# A minibinder on the strand edges of cysteine dioxygenase

The surface this binder covers, on a cysteine dioxygenase from Alteromonadaceae, offers two exposed strand edges with loops between and around them. The binder, 69 residues long, lays its first strand along one edge and its fourth along the other. All structures and binding changes described here are computed, not measured in the lab.

Target sequence: MTASLHALEDFARQIRGECHNRTPEYAQLQAFGEHLKKICLASNFDLSQFQLAGPGEEFMYPLSEDPAGGPSVYLVSDGVGVNTPPHDHRTWAVIVGLSGIEFHVFYHCADDHIRKVKECAVASGDVLVMTDSDIHAIDATRGIHPTWHVHLYGRSQARLPSFASRCYPTKE

Starting binder sequence: RRLFLDGIKIRYTKTDDGIYVEISFIFDDGSELPEVSVSVSDDESVDVEVEPVEDDDGDFVVEVEVEVE

The predicted pose of the binder on its target:
Amino acid sequence: MTASLHALEDFARQIRGECHNRTPEYAQLQAFGEHLKKICLASNFDLSQFQLAGPGEEFMYPLSEDPAGGPSVYLVSDGVGVNTPPHDHRTWAVIVGLSGIEFHVFYHCADDHIRKVKECAVASGDVLVMTDSDIHAIDATRGIHPTWHVHLYGRSQARLPSFASRCYPTKE
Amino acid sequence: RRLFLDGIKIRYTKTDDGIYVEISFIFDDGSELPEVSVSVSDDESVDVEVEPVEDDDGDFVVEVEVEVE
């Protein structure tokens, strides 16, 4: 575990340096995802020390938190039946699937109305990237097992700046 | 002494008009802040910020900000 956490921390430090005062381009976000995937798949991650989320629950565990509020990495479990409101994160995000399967539904917003534009399955080894303007909902209602993911966000979700989310109406 | 965030627990419950969201912060000494609840309506955009903050006595409390448009 120690070697895997060191690699993850080194990766997070590199990302913080590369993103200093700059928003990554989409191609850079994809490269971050492939690198994070390699770290996660090469890891002897002992997930048994973390609690899986129960039905309808989501658990987030900080793995590398930037005390300055920049890019940070979390281990995430979504339980069976999780269905979030459509939302954004006010920052870019990268998700790597470790186990289980869940669906991410993407929306386009115009004039305070959203419409579904695509749906992506995230299973073990899949990489999903989002810009700060992407709106999505997590739909774990079609799976039968809780999931494990690793999430990289462009901003710390826990210490500095505050966790921020915008939720969008689903009715016409 | 400083407490470090060990995890965030979120529960989602479907309601007639939207989704009810419950959030708890768990710290490395096993303590939990009181659960925070936010109702997200199908009909309105909302901005939701939930943050654990340290008060003057060194205890953590949760600040919640909800803006409806």
């Amino acid at each position: 575990m120690t070697a895997s956490l060191h690699a993850l921390e080194d990766f997070a430090r590199q990302i913080r340096g590369e993103c200093h005062n700059r928003t990554p381009e989409y191609a850079q976000l994809q490269a971050f995802g492939e690198h994070l995937k390699k770290i996660c798949l090469a890891s002897n991650f002992d997930l048994s020390q973390f609690q899986l989320a129960g039905p309808g629950e989501e658990f987030m565990y900080p793995l590398s938190e930037d005390p300055a509020g920049g890019p940070s990495v979390y281990l995430v479990s979504d339980g069976v039946g999780v269905n979030t409101p459509p939302h954004d994160h006010r920052t870019w995000a990268v998700i790597v699937g470790l186990s289980g399967i869940e669906f991410h539904v993407f929306y386009h917003c115009a004039d305070d109305h959203i419409r579904k534009v695509k749906e992506c399955a995230v299973a073990s080894g899949d990489v999903l990237v989002m810009t700060d303007s992407d709106i999505h909902a997590i739909d774990a209602t079609r799976g039968i097992h809780p999931t494990w993911h690793v999430h990289l966000y462009g901003r710390s979700q826990a210490r500095l700046p505050s966790f921020a989310s915008r939720c969008y109406p689903t009715k016409e | 002494r400083r407490l470090f965030l060990d995890g965030i627990k979120i529960r989602y419950t479907k309601t007639d008009d939207g989704i009810y969201v419950e959030i708890s912060f768990i710290f490395d000494d096993g303590s939990e802040l009181p659960e925070v609840s936010v109702s997200v309506s199908d009909d309105e955009s909302v901005d939701v910020e939930v943050e654990p903050v340290e008060d003057d006595d060194g205890d953590f409390v949760v600040e919640v900000e909800v803006e409806v448009e």

The target's edges run from E57 to P62 and from F163 to C167. Each round mutates the working design, meaning the best binder so far, and is compared with it.

## The paired strands and their neighbours

Round 1 makes Y12→H in the first strand. The tyrosine shares a backbone hydrogen bond with target G56 and rests against V82, T84 and P85. With Y12→H, the binder is predicted to grip the target worse. No reliable placement emerges, so new contacts cannot be read. The smaller, more polar histidine probably covers this partly nonpolar patch less well.

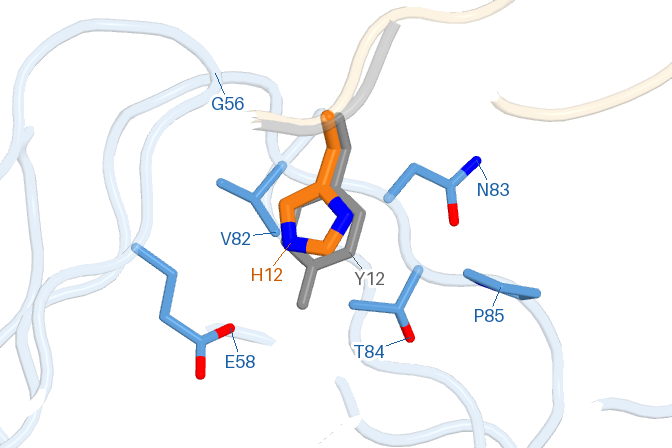
Y12→H beside target V82, T84 and P85, with the old side chain gray, the new one orange and target residues blue. Here and below, any dashes link polar atoms that lie close in one sampled model; only those that persist from model to model count as bonds in the text.

Round 2 combines R11→P and D43→E. Binder R11 forms a salt bridge with target E57, and loop residue D43 leans on target K171. The variant is predicted to engage the target far less strongly than the working design. Its position is uncertain. Proline, which lacks a backbone NH and distorts strands, is the likelier cause, though neither mutation is tested alone.

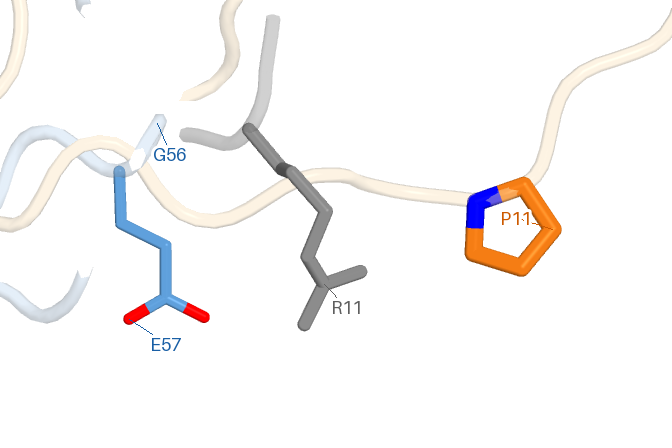
R11→P near target G56 and E57, with the variant laid onto the earlier pose.

Round 3 brings D42→N, E49→K and E51→P. Binder D42 hydrogen-bonds to target T170 and K171, E49 pairs with R90 and touches A164, and E51 lies against S162. With these in place, the binder underperforms the working design in the prediction. N42 keeps the hydrogen bonds, but K49 loses the salt bridge, P51 only grazes target L160 and F163, and binder L5 leaves target A158. A positive charge facing arginine and a proline within a strand could both contribute.

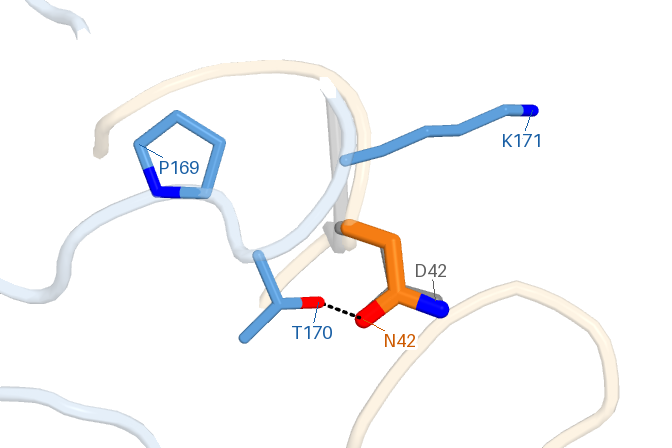
D42→N beside target P169, T170 and K171.

Round 4 makes I10→V, V40→E and E51→N. Binder I10 pairs its backbone with target E58, V40 sits against P85 and C167, and E51 touches S162. Together they produce far looser predicted binding, with no dependable pose. Putting a carboxylate on the nonpolar P85 and C167 surface may be costly, but the other mutations cannot be excluded.

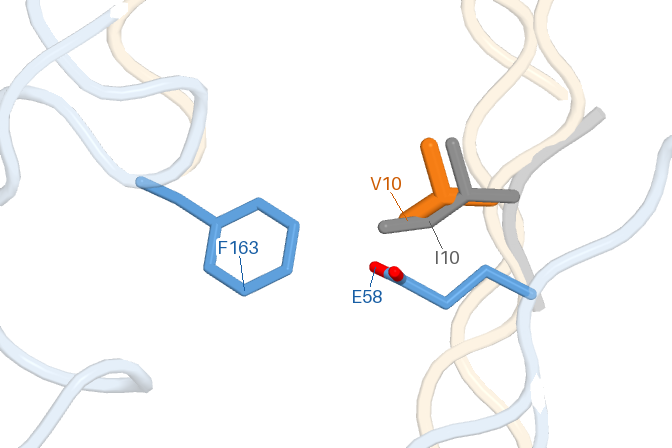
I10→V near target E58 and F163.

Round 5 tries R11→F, V48→S and E49→I. Binder R11 and E49 form salt bridges with target E57 and R90, while V48 pairs its backbone with S165. With this set, the modelled grip is worse, and the binder's placement is unresolved. Serine favors strands less than valine does, and neither nonpolar replacement can form a salt bridge, but these effects cannot be separated.

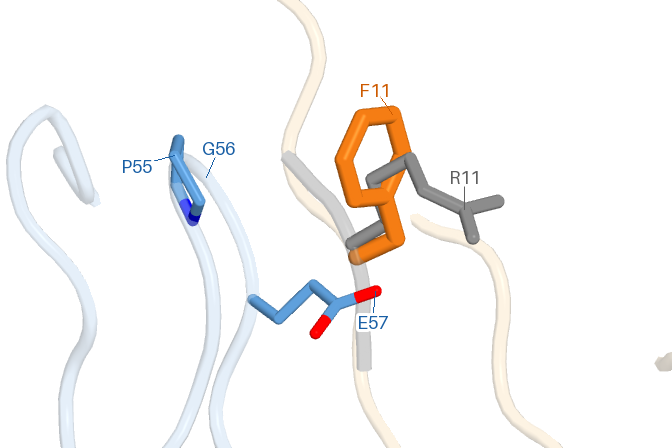
R11→F near target P55, G56 and E57.

Round 6 combines L5→K, K9→D and D47→E. Binder L5 touches target A158, K9 lies on F59, and D47 contacts R166 and pairs with R90. The variant is expected to engage the target far less strongly than the working design. There is no trustworthy pose to inspect. Possibly D9 is repelled by nearby target E57, or K5 suits a nonpolar contact poorly.

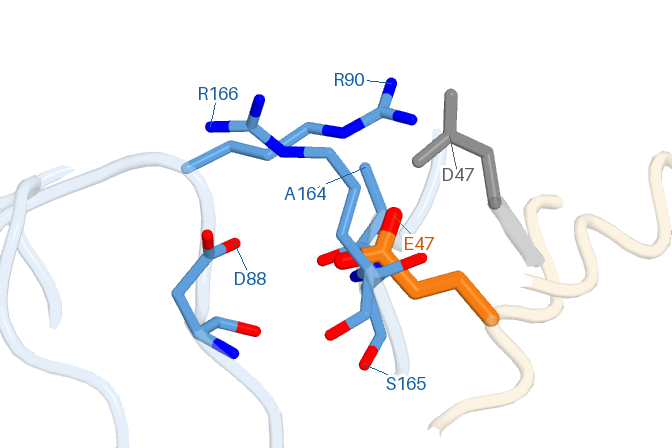
D47→E near target R90, S165 and R166, with the variant laid onto the earlier pose.

## Around target E57, R166 and P169

Round 7 makes F4→W, R11→N and S45→Y. Binder F4 has no consistent partner, R11 pairs with target E57, and S45 brushes C167, Y168 and P169. With these in place, the binder roughly matches the working design in predicted binding and is not kept. W4 reaches target R159, Y45 lies against R166 and Y168, and N11 only skims E57. The R11 salt bridge therefore seems dispensable, at least when new aromatic contacts may compensate.

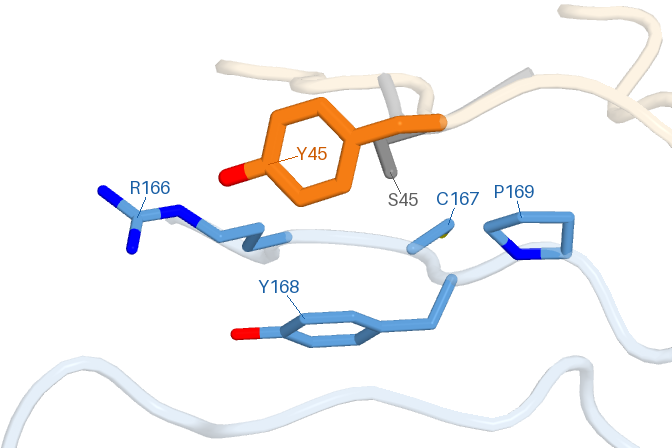
S45→Y beside target R166, C167, Y168 and P169.

Round 8 brings K9→R, V40→L and V50→A. Binder K9 rests on target F59, V40 touches P85 and C167, and V50 pairs its backbone with F163. The mutations produce about equivalent predicted binding, so the working design stands. R9 adds contact with target E57, L40 retains only C167, and A50 loosens from F163. Gains and losses may cancel. Unlike the earlier acidic replacements, R9 and L40 preserve the original chemistry.

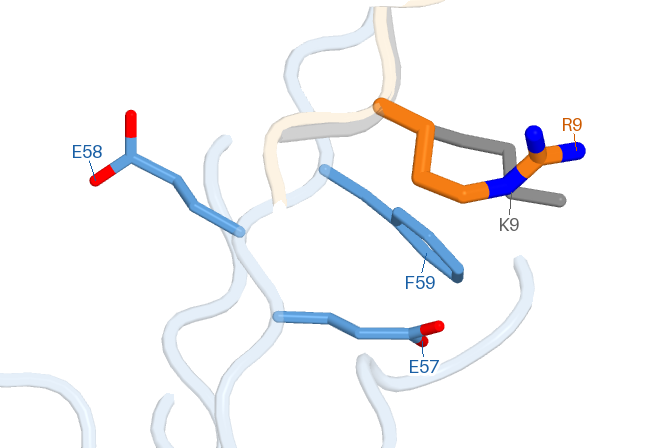
K9→R beside target E57, E58 and F59.

Round 9 pairs E44→K with S45→I in the loop before the fourth strand. Both original residues make only glancing contact around target C167 and P169. With this pair, the binder is predicted to grip better, and both mutations are carried forward. K44 stays peripheral, whereas I45 settles against target D112, R166, Y168 and P169, although binder D42 loses a hydrogen bond to T170. The added nonpolar packing is a plausible cause. Bulk alone may not suffice, since Y45 brought no net gain in its combination.

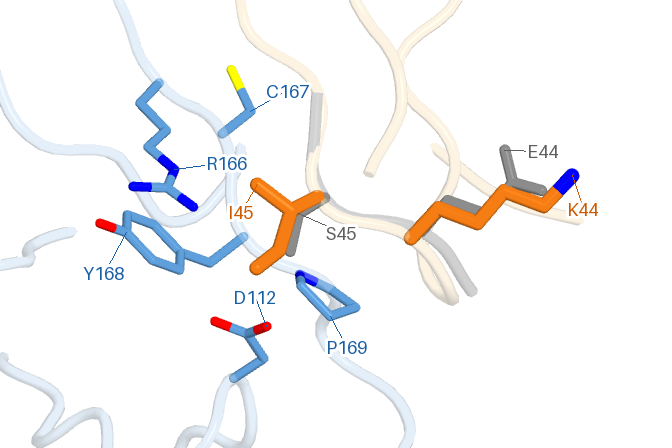
S45→I and E44→K near target D112, R166, Y168 and P169.

## The F59 to P62 edge and the fourth strand's partners

Round 10 makes G7→L alone. The glycine, early in the first strand, scarcely reaches target M60 and P62. The variant is predicted to engage the target more strongly than the working design, and replaces it. L7 lies across target F59, M60 and Y61. Leucine probably buries hydrophobic surface that glycine leaves open, and may also steady the strand.

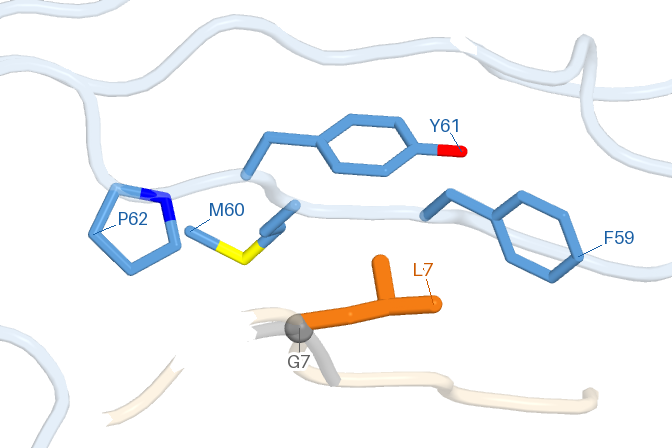
G7→L beside target F59, M60, Y61 and P62.

Round 11 combines K44→I and D47→E. Binder K44 is at the fringe of target C167 to P169, and D47 now forms salt bridges with both R90 and R166. With these in place, the binder is computed to underperform the working design. E47 keeps both bridges, I44 remains peripheral, and binder V21 and I45 gain contact with target F163 and Y168, respectively. The contacts do not explain the decline. D47→E also appeared in round 6, which casts suspicion on it without isolating it.

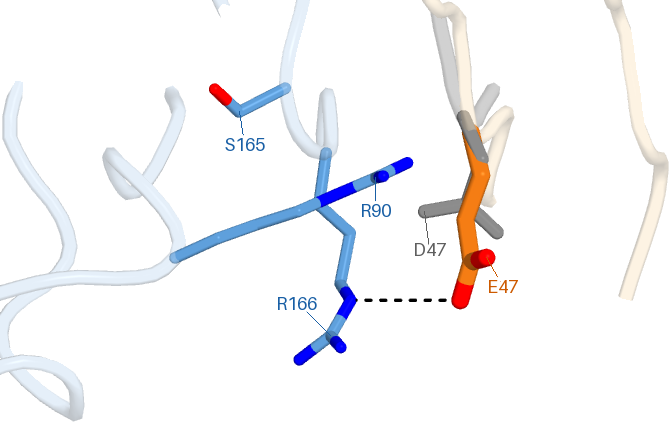
D47→E beside target R90, S165 and R166.

Round 12 makes D6→E and L7→I. Binder D6 lightly touches target M60 to P62, and L7 covers F59, M60 and Y61. The pair produces roughly equivalent predicted binding and is set aside. E6 stays marginal, while I7 keeps both aromatic partners but not M60. Either branched hydrophobic side chain seems to serve here.

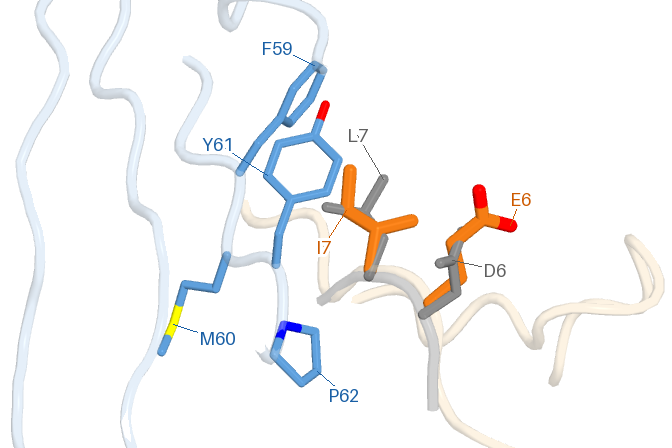
L7→I and D6→E beside target F59, M60, Y61 and P62.

Round 13 tries P52→L in the fourth strand, where the proline just brushes target A158. With P52→L, the expected grip is about the same, and proline stays. L52 gains packing and a backbone hydrogen bond with A158, while binder E69 comes near the like-charged target D112. That repulsion may offset the gain, or the new contact may matter little.

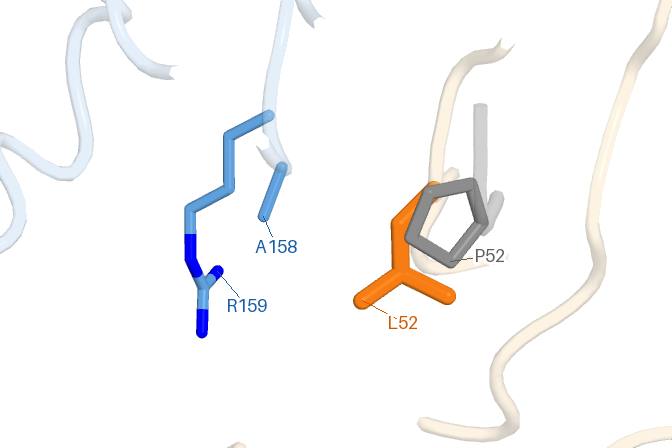
P52→L near target A158 and R159.

## The loops at target N83, R90 and K171

Round 14 brings D6→E, I19→T and E49→Y. Binder D6 is marginal, I19 rests on target T84 and P85, and E49 now touches only A164. The variant is predicted to engage the target more strongly than the working design, and all three mutations are kept. Y49 hydrogen-bonds to target R90 and lies against both it and A164. T19 retains P85, and E6 remains peripheral. Binder K14 also meets target N83, and D42 regains its bond to T170.

Tyrosine is the likeliest contributor, though it is not isolated. Its ring and hydroxyl can both engage an arginine, which the earlier lysine and isoleucine could not do in the same way.

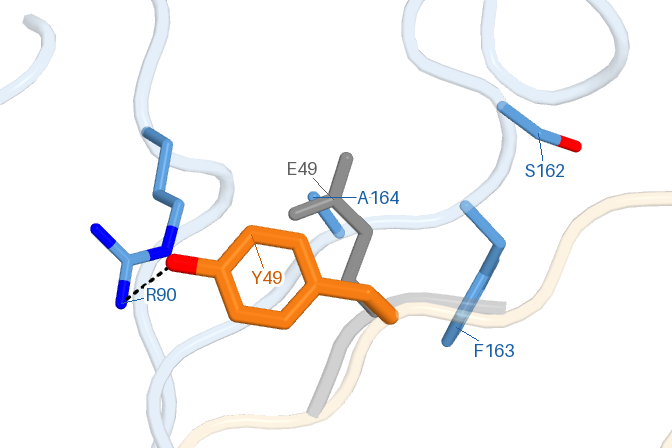
E49→Y beside target R90, S162, F163 and A164.

Round 15 makes K14→Q, where the lysine leans on target N83. With K14→Q in place, the binder about matches the working design in the prediction and is not adopted. Q14 adds a hydrogen bond to the N83 backbone, and binder E51 meets target L160. However, D42 loses a bond to target T170 and I45 leaves P169, so the changes may balance.

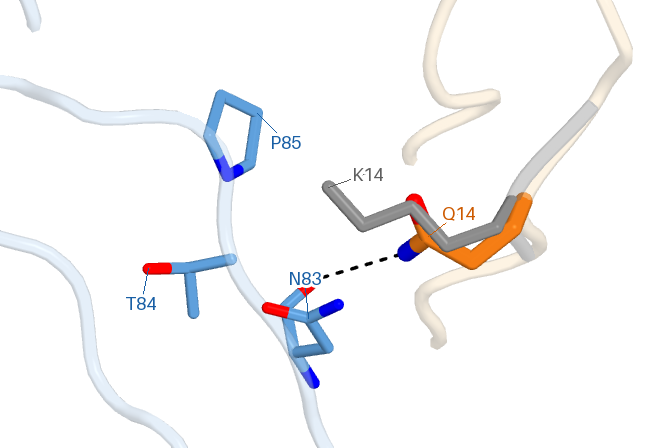
K14→Q beside target N83, T84 and P85.

Round 16 combines F4→Y and D16→Q, both in loops. Binder F4 grazes target R159, and D16 grazes K171. The pair produces far looser predicted binding and is dropped. Neither new residue has a lasting partner, and the binder shifts, pulling I10 and I23 off target F163 and K14 off N83. The local contacts do not explain so large a response.

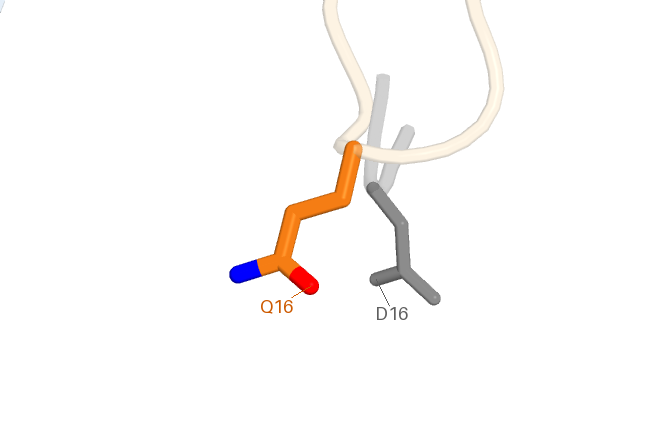
D16→Q with the old binder laid onto the new pose and no target residue close enough to draw.

## The whole interface

The best design overall comes from round 14 and carries D6→E, G7→L, I19→T, E44→K, S45→I and E49→Y. It is predicted to bind far better than the starting design, with a confidently modelled interface.

Final binder sequence: RRLFLELIKIRYTKTDDGTYVEISFIFDDGSELPEVSVSVSDDKIVDVYVEPVEDDDGDFVVEVEVEVE

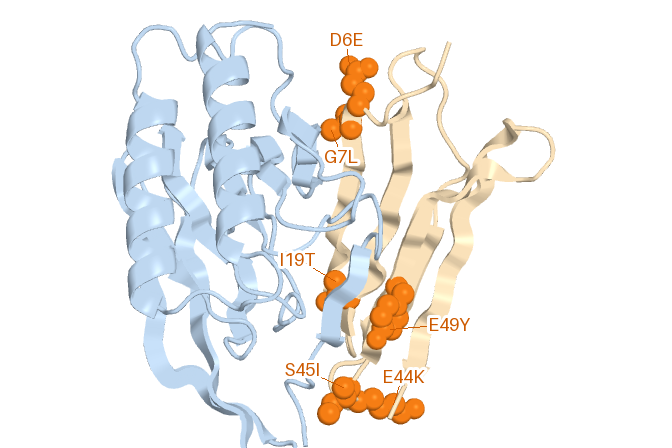
The final complex, with the target pale blue, the binder pale orange and side chains that differ from the start as orange spheres.

The predictions favor a binder that pairs with both strand edges. Binder positions 8, 10 and 12 bond to the backbone of target M60, E58 and G56, while 46, 48 and 50 bond to C167, S165 and F163. D42 extends the pairing to target T170 and K171.

On that framework, the best-supported addition is leucine, or probably isoleucine, at binder position 7 over target F59 and Y61. The models also favor tyrosine at 12 against target V82, T84 and P85. With less certainty, they favor isoleucine at 45 by R166 and P169, aspartate at 47 between R90 and R166, tyrosine at 49 against R90, a nonpolar residue at 40 and a long basic one at 9.

The predictions disfavor histidine at binder position 12. From combined mutations, they also caution against proline at 11 or 51, acids at 9 or 40, lysine facing target R90 and lengthening D47. Even lightly engaged loop positions such as 4 and 16 deserve care, and an extra hydrogen bond does not necessarily improve predicted binding.